# Shaping a minibinder for a Clostridium DUF3006 protein

The target is a DUF3006 domain-containing protein from Clostridium, or possibly one domain of it. Its binding site spans strands bearing charged and hydrophobic side chains, a helix with a hydrophobic face, and the tail that follows that helix.

Target sequence: MKEMFYIVDRIEGNNAILEDKEGNIINVEITNIRGNLKEGSVLYKKDSLYFIDEEATRIRSEEINNLLKGLWED

The binder has 84 residues and three helices.

Starting sequence: SERLRQKIIRIHQAFLEFKRKGLLRAEVIKTLIEILEAGEDRVYASGDPELIKLFEDVLAELKQEYNERDERSRKALGGKNNNQ

A model of the two together, with the target as the first chain:
């Protein structure tokens, strides 16, 4: 299985809007997601559930922060 | 200081870098737009037509990309996929 992961684009009420690496959009109820869910979380699908990959989420957040370093300043 | 000009340039460069790496996603674009828009009042208050044009051009490019993704996201939300 290639990198079949999803990124949480946003959370709306009881739903998380996910995007895969090809840009496909999926709407998933939060009750089907396991882990510390937030915008930018990296998920993988196993059976009918989605799981937070905490390490991948951290690595992705660091990459984004590095590219955005200095942009947070006034 | 030309910090506003350099910030706008760095935002655009970050956008292009994500695009070049194939890492461009709606959340990244949203973040860049929010950072850019936080400076909007200062850009217009500057009265500098070159700075204003740069700001507007970069913002338009980012918003176009974001709107395409946001429309797909809204369609998916309206369709609800409870067990996917």
């Amino acid at each position: 299985m290639k990198e079949m992961f999803y990124i949480v684009d946003r959370i709306e009420g009881n739903n998380a809007i996910l995007e895969d690496k090809e840009g496909n959009i999926i709407n998933v109820e939060i009750t089907n997601i396991r882990g510390n869910l937030k915008e930018g979380s990296v998920l993988y699908k196993k059976d009918s559930l989605y799981f937070i990959d905490e390490e991948a989420t951290r690595i992705r957040s660091e990459e984004i922060n590095n590219l955005l370093k200095g942009l947070w300043e006034d | 200081s030309e910090r506003l000009r350099q910030k706008i340039i760095r935002i655009h460069q970050a956008f292009l870098e994500f695009k070049r790496k194939g890492l461009l996603r709606a959340e990244v674009i949203k973040t860049l737009i929010e950072i850019l828009e936080a400076g909007e009042d200062r850009v217009y208050a500057s009265g500098d037509p070159e700075l204003i044009k740069l700001f507007e051009d970069v913002l338009a490019e980012l918003k176009q990309e974001y709107n395409e993704r946001d429309e797909r996201s809204r369609k998916a939300l309206g369709g609800k996929n409870n067990n996917q």

All structures and binding effects described here are predicted by computer, and none has been measured in a laboratory. Each variant is made from the best design so far and compared with it, and its mutations carry forward only if it improves on that design. Residues belong to the binder unless marked as the target's.

## Along the target's helix, tail and strands

What does I11→M/F18→L do in helix 1, where I11 rests against target L71 and F18 against target I64 and L67? The pair is predicted to be neutral. Both new side chains keep the same partners, which suggests that other hydrophobic shapes can serve in this setting.

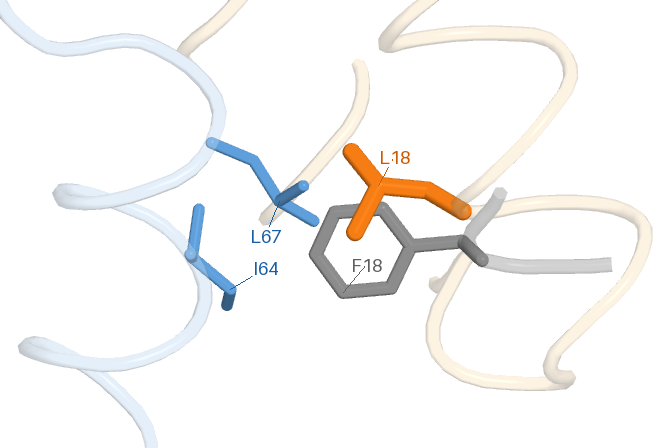
F18→L is shown with the old side chain in gray, the new one in orange, and target I64 and L67 in blue. The close-ups each come from a single predicted structure, whose polar contacts are dashed; some don't hold up in repeat predictions, and the text doesn't count them.

How does E27→L/R42→K/R72→W fare? E27 grazes target D9 and E39, R42 forms a salt bridge with target D74, and R72 brushes target I25. The predicted effect is negative. The variant cannot be placed reliably on the target, so contacts cannot explain the loss.

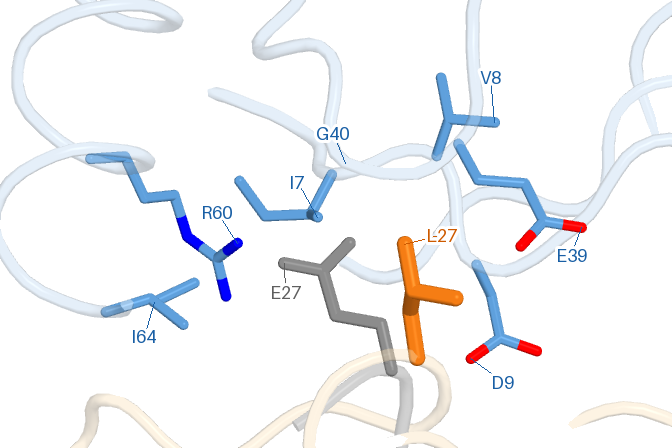
E27→L is overlaid on the earlier pose, near target D9 and E39.

What follows from L32→V/D70→I, when L32 lightly touches target L68 and L71 and D70 pairs with target R10? No real change is predicted. I70 lies against target R10 without the salt bridge, and the binder shifts. A new bridge from R25 to target E19 may offset the lost one.

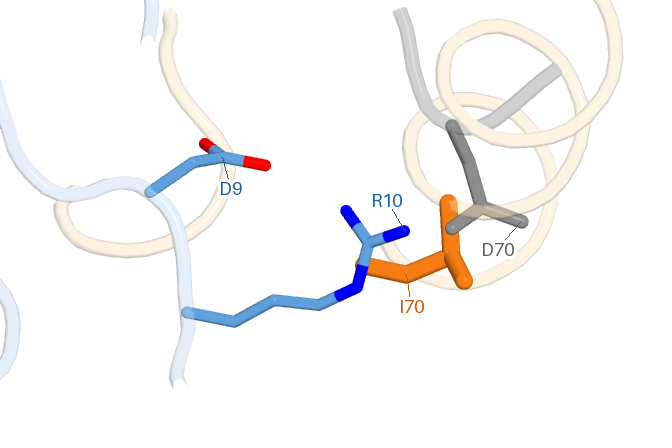
D70→I appears beside target D9 and R10.

Does K7→Q/D70→E/R74→K matter? K7 hydrogen-bonds to the backbone of target E73 and D74, while D70 bridges to target R10 and R74 just reaches it. This variant is predicted to be neutral. E70 preserves the salt bridge, K74 has no lasting contact, and Q7 gives up the tail bonds, which seem dispensable here.

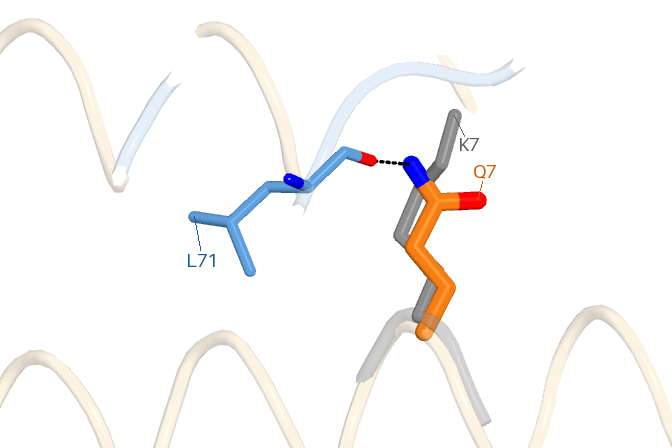
K7→Q is shown near target L71.

## The binder's loop and the surrounding helices

What happens with L23→F/R25→Q in the loop? L23 skims target R60 and E63, and R25 holds its positive charge close to target R60. The predicted effect is positive, and both mutations carry forward. F23 settles against target R60, E63 and I64, while Q25 lies on target I7 and D9 and hydrogen-bonds to target E19 and R60. Fuller packing and relief of charge repulsion may both contribute.

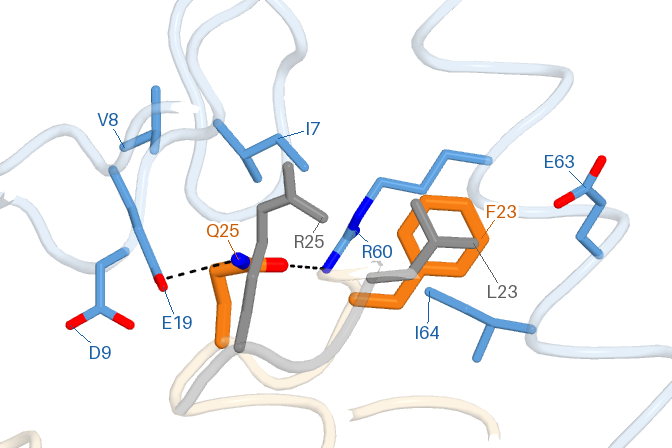
R25→Q and L23→F are shown among target I7, D9, E19, R60, E63 and I64.

What does the charge reversal R3→E do to a residue salt-bridged to target D74? It is predicted to make little difference. E3 has no stable partner, so this bridge between chain ends probably contributes little.

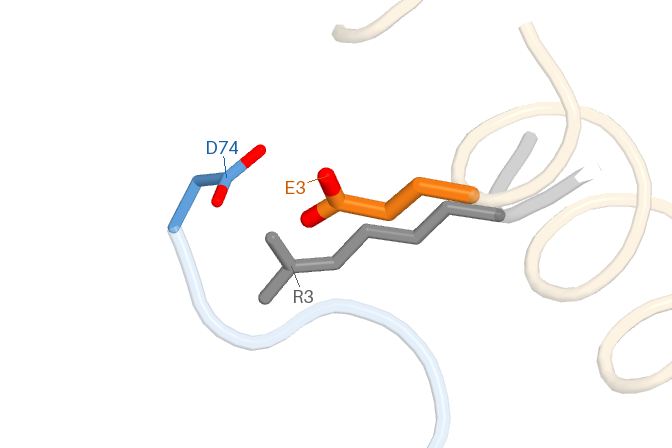
R3→E appears with target D74.

How do the smaller side chains of I11→A/L77→S perform, given that I11 contacts target L71 and L77 contacts target E12 and I17? They are predicted to be deleterious. No dependable pose emerges. Removing hydrophobic surface at two separate patches is a plausible cause, though either mutation could dominate.

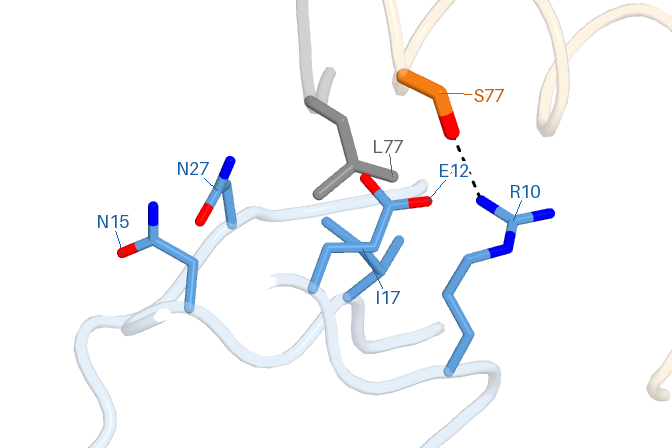
L77→S is shown near target E12, N15 and I17.

What comes of Q25→I/I35→Y? Q25 hydrogen-bonds to target E19 and R60, and I35 touches target W72. The predicted effect is negative. Y35 spreads over target L68, L71 and W72, but the binder's I25 retains only its contact with target D9. The lost hydrogen bonds may outweigh the added packing, or the tyrosine may fit poorly.

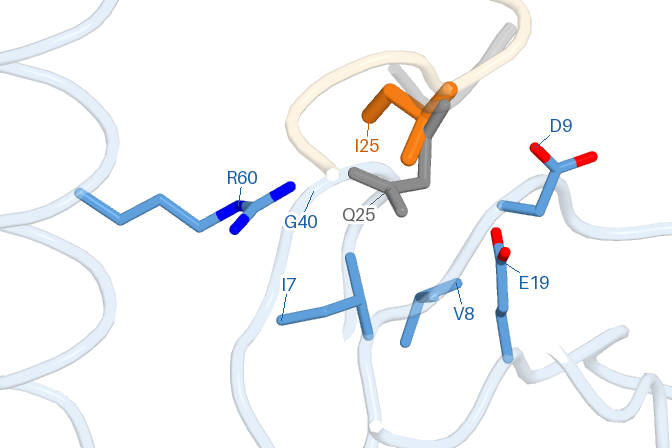
Q25→I is shown with target I7, D9, E19 and R60.

What about K7→E/A26→R/E27→L? K7 lies against target W72, the backbone of A26 bonds to target D9, and E27 grazes target E39 and G40. The trio is predicted to be beneficial and is kept. E7 hydrogen-bonds to the backbone of target W72, R26 bridges to target D9 despite the nearby positive charge of target R10, and L27 rests on target E39. A less negative helix 2 plausibly suits this acidic patch, although no mutation is isolated.

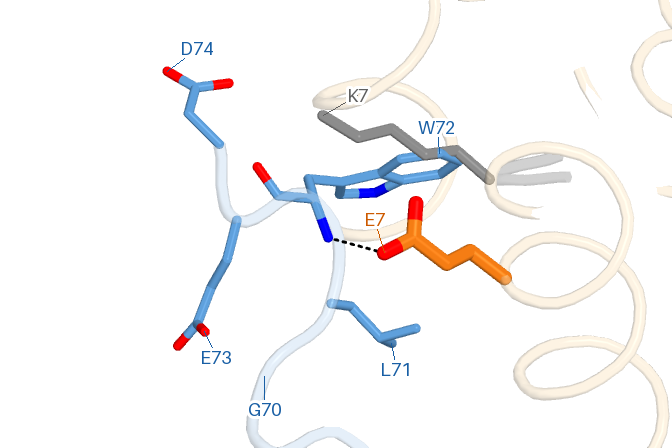
K7→E appears alongside the target's tail, from G70 to D74.

How does A14→R/S73→A/A76→V turn out? A14 scarcely reaches target L67, S73 hydrogen-bonds to target D9 and R10, and the backbone of A76 bonds to target N27. With a positive predicted effect, this becomes the best design so far. R14 stretches across target L67 and L71 and bonds to the former's backbone. V76 covers target I25, I26 and N27, while A73 stays against target R10. The added contacts seem to outweigh the serine's lost bonds.

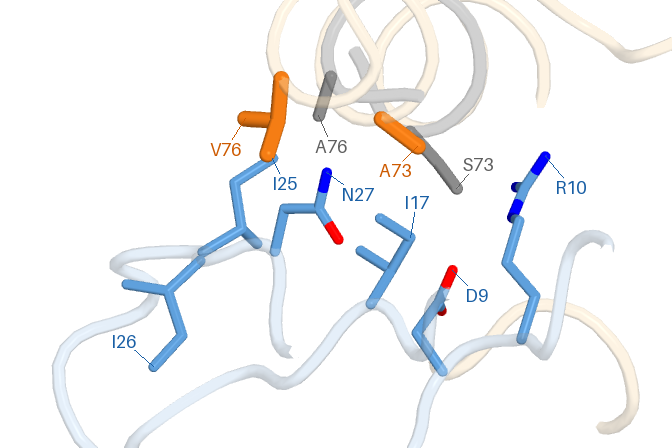
A76→V and S73→A are shown with target D9, R10, I17, I25, I26 and N27.

## Around the target's hydrophobic face

What does I11→M/I35→F do where I11 contacts target L71 and W72, and I35 also meets target L71? It is predicted to be strongly deleterious. F35 reaches target L68, L71 and W72, but M11 loses steady contact, and the binder's R10 and R14 come off target L71. Since M11 was tolerated earlier, the ring may be displacing helix 1, though the surroundings have also changed.

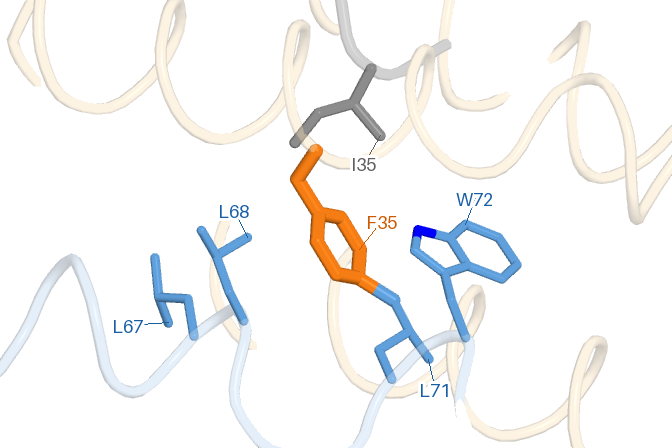
I35→F is shown among target L67, L68, L71 and W72.

What results from K21→R/V28→R/R69→K? K21 pairs with target E63, V28 sits on target I64, and R69 pairs with target E19. The predicted effect is strongly negative. The lysine at 69 keeps its bridge, but R21 loses the one to target E63, and F23 leaves target E63 and I64. R28 brings positive charge onto a hydrophobic spot near target R60, which may unsettle the loop.

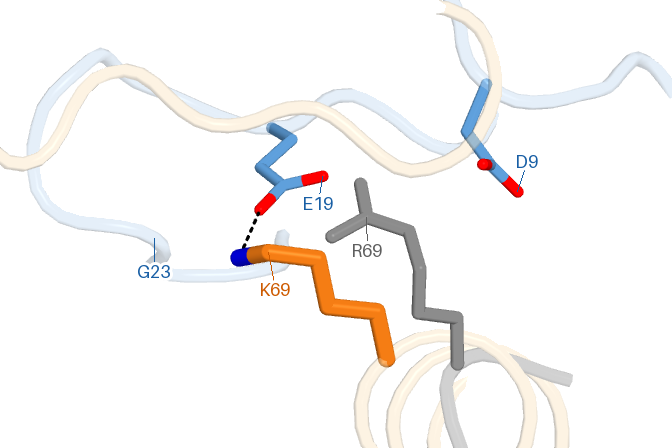
R69→K appears near target D9, E19 and G23.

How do three tyrosines, F18→Y/D70→Y/L77→Y, affect the design? F18 contacts target L67 and L68, D70 bridges to target R10, and L77 lies across target E12, N15 and I17. A large negative effect is predicted. Bulky, polar rings may fit these sites badly, but without a trustworthy pose the cause stays open.

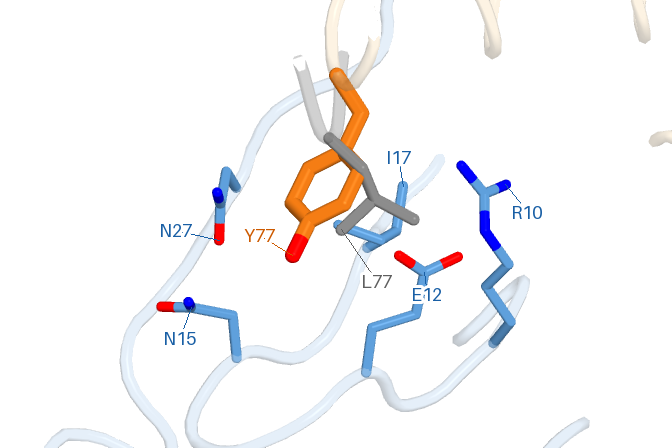
L77→Y is shown near target E12, N15 and I17.

What happens with F18→Y/F23→D/L32→V? F18 and L32 both meet target L68, and F23 covers target R60, E63, I64 and L67. This variant is predicted to be highly deleterious. D23 gains a salt bridge to target R60, but the binder shifts, leaving Y18 and V32 with only glancing contacts. A charge pair apparently cannot replace the lost hydrophobic packing.

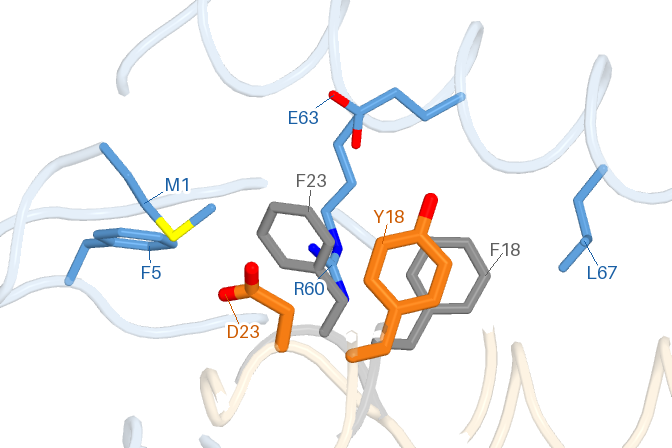
F23→D and F18→Y are shown with target F5, R60, E63 and L67.

Where does L4→F/R14→M/L32→M lead? L4 touches target W72, R14 bonds to the backbone of target L67, and L32 rests on target L68. The predicted effect is sharply negative. F4 and M32 keep their partners, but M14 cannot donate the arginine's hydrogen bond, and K21 loses its bridge to target E63. Those losses may explain part of the drop.

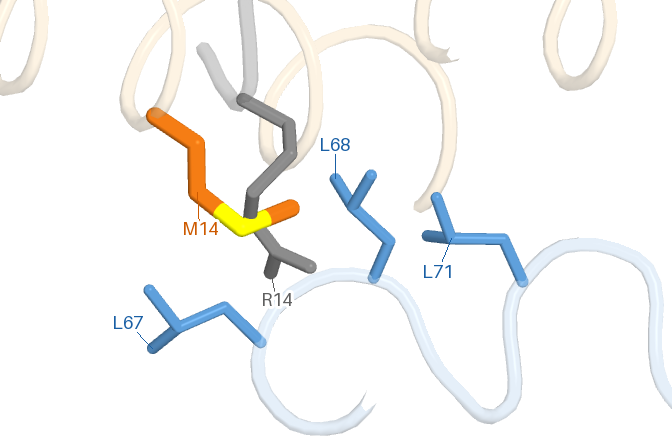
R14→M appears beside target L67, L68 and L71.

What does L36→A do to a residue that lies against target W72? It is predicted to be beneficial and carries forward. The backbones of A36 and I35 now hydrogen-bond to target W72, suggesting that the smaller side chain lets the tryptophan approach the main chain of helix 2.

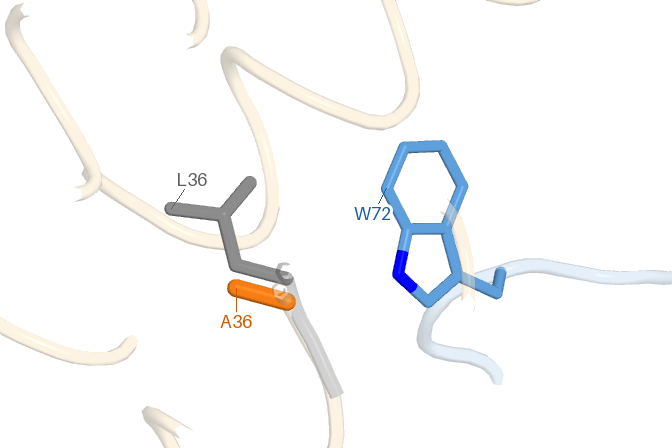
L36→A is shown with target W72.

How does F18→L/K30→E fare, with F18 on target L67 and L68 and K30 lacking a steady partner? The predicted effect is positive, and both are kept. L18 holds target L67, I35 gains target L68, and E7 regains its bond to target W72, while E30 makes no lasting contact. F18→L was part of a neutral pair earlier, so the gain may depend on the changed surroundings or indirectly on E30.

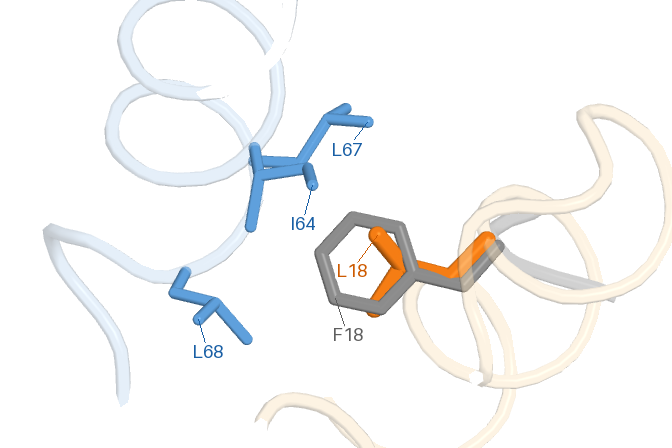
F18→L appears beside target I64, L67 and L68.

## The binder's C-terminal region and loop

Does N82→P matter at a position with no persistent target contact? It is predicted to be neutral. Proline makes no such contact either, and its tendency to break helices probably costs little so near the chain's end.

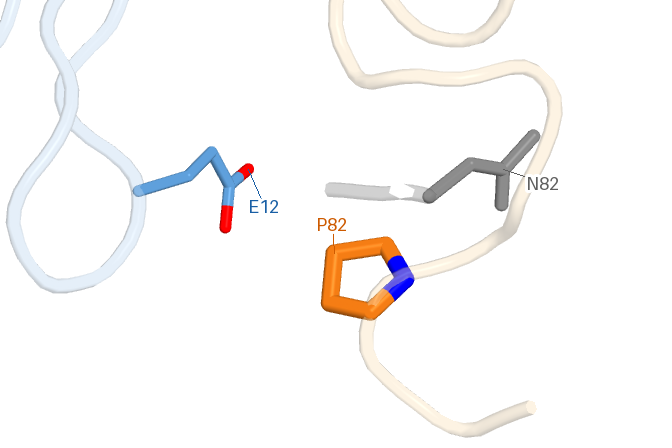
N82→P is shown with target E12.

What does Q25→D do, given that Q25 lies on target I7 and D9 and hydrogen-bonds to target E19 and R60? The predicted effect is negative. D25 forms a salt bridge with target R60 but loses target I7 and E19. The longer, neutral glutamine probably suits this mixed-charge site because it can both donate and accept hydrogen bonds.

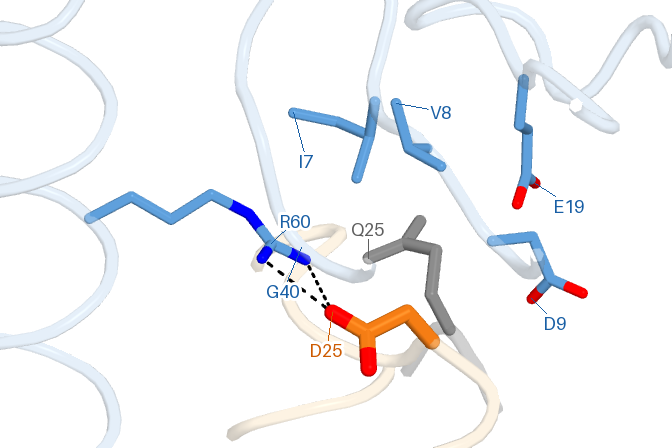
Q25→D is shown among target I7, D9, E19 and R60.

## The whole interface

The best design overall carries K7→E/A14→R/F18→L/L23→F/R25→Q/A26→R/E27→L/K30→E/L36→A/S73→A/A76→V and is predicted to be far better than the start.

Final sequence: SERLRQEIIRIHQRFLELKRKGFLQRLVIETLIEIAEAGEDRVYASGDPELIKLFEDVLAELKQEYNERDERARKVLGGKNNNQ

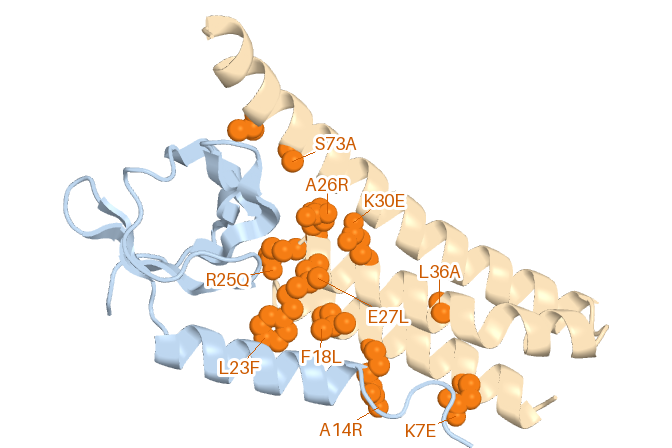
The final complex shows the target in pale blue and the binder in pale orange, with side chains that differ from the start as orange spheres.

The predictions favor aliphatic side chains at binder positions 11, 18, 28, 32 and 35, covering target I64, L67, L68, L71 and W72. They also favor an arginine at 14 that reaches the target's backbone, and a small residue at 36 beside target W72. In the loop, they prefer an aromatic ring at 23 and a glutamine at 25 linking target E19 and R60. Along the strands, the favored design places R26 by target D9 and E39 and packs with nonpolar A73, V76 and L77. It retains salt bridges from K21, R69 and D70 to target E63, E19 and R10, respectively, though the last appears replaceable.

The predictions argue against aspartate at 25. Less certainly, because these mutations came in groups, they disfavor arginine or isoleucine at 25, charge at 23 or 28, aromatic rings at 35, tyrosine at 18, methionine at 14, and shrinking 11 and 77 together.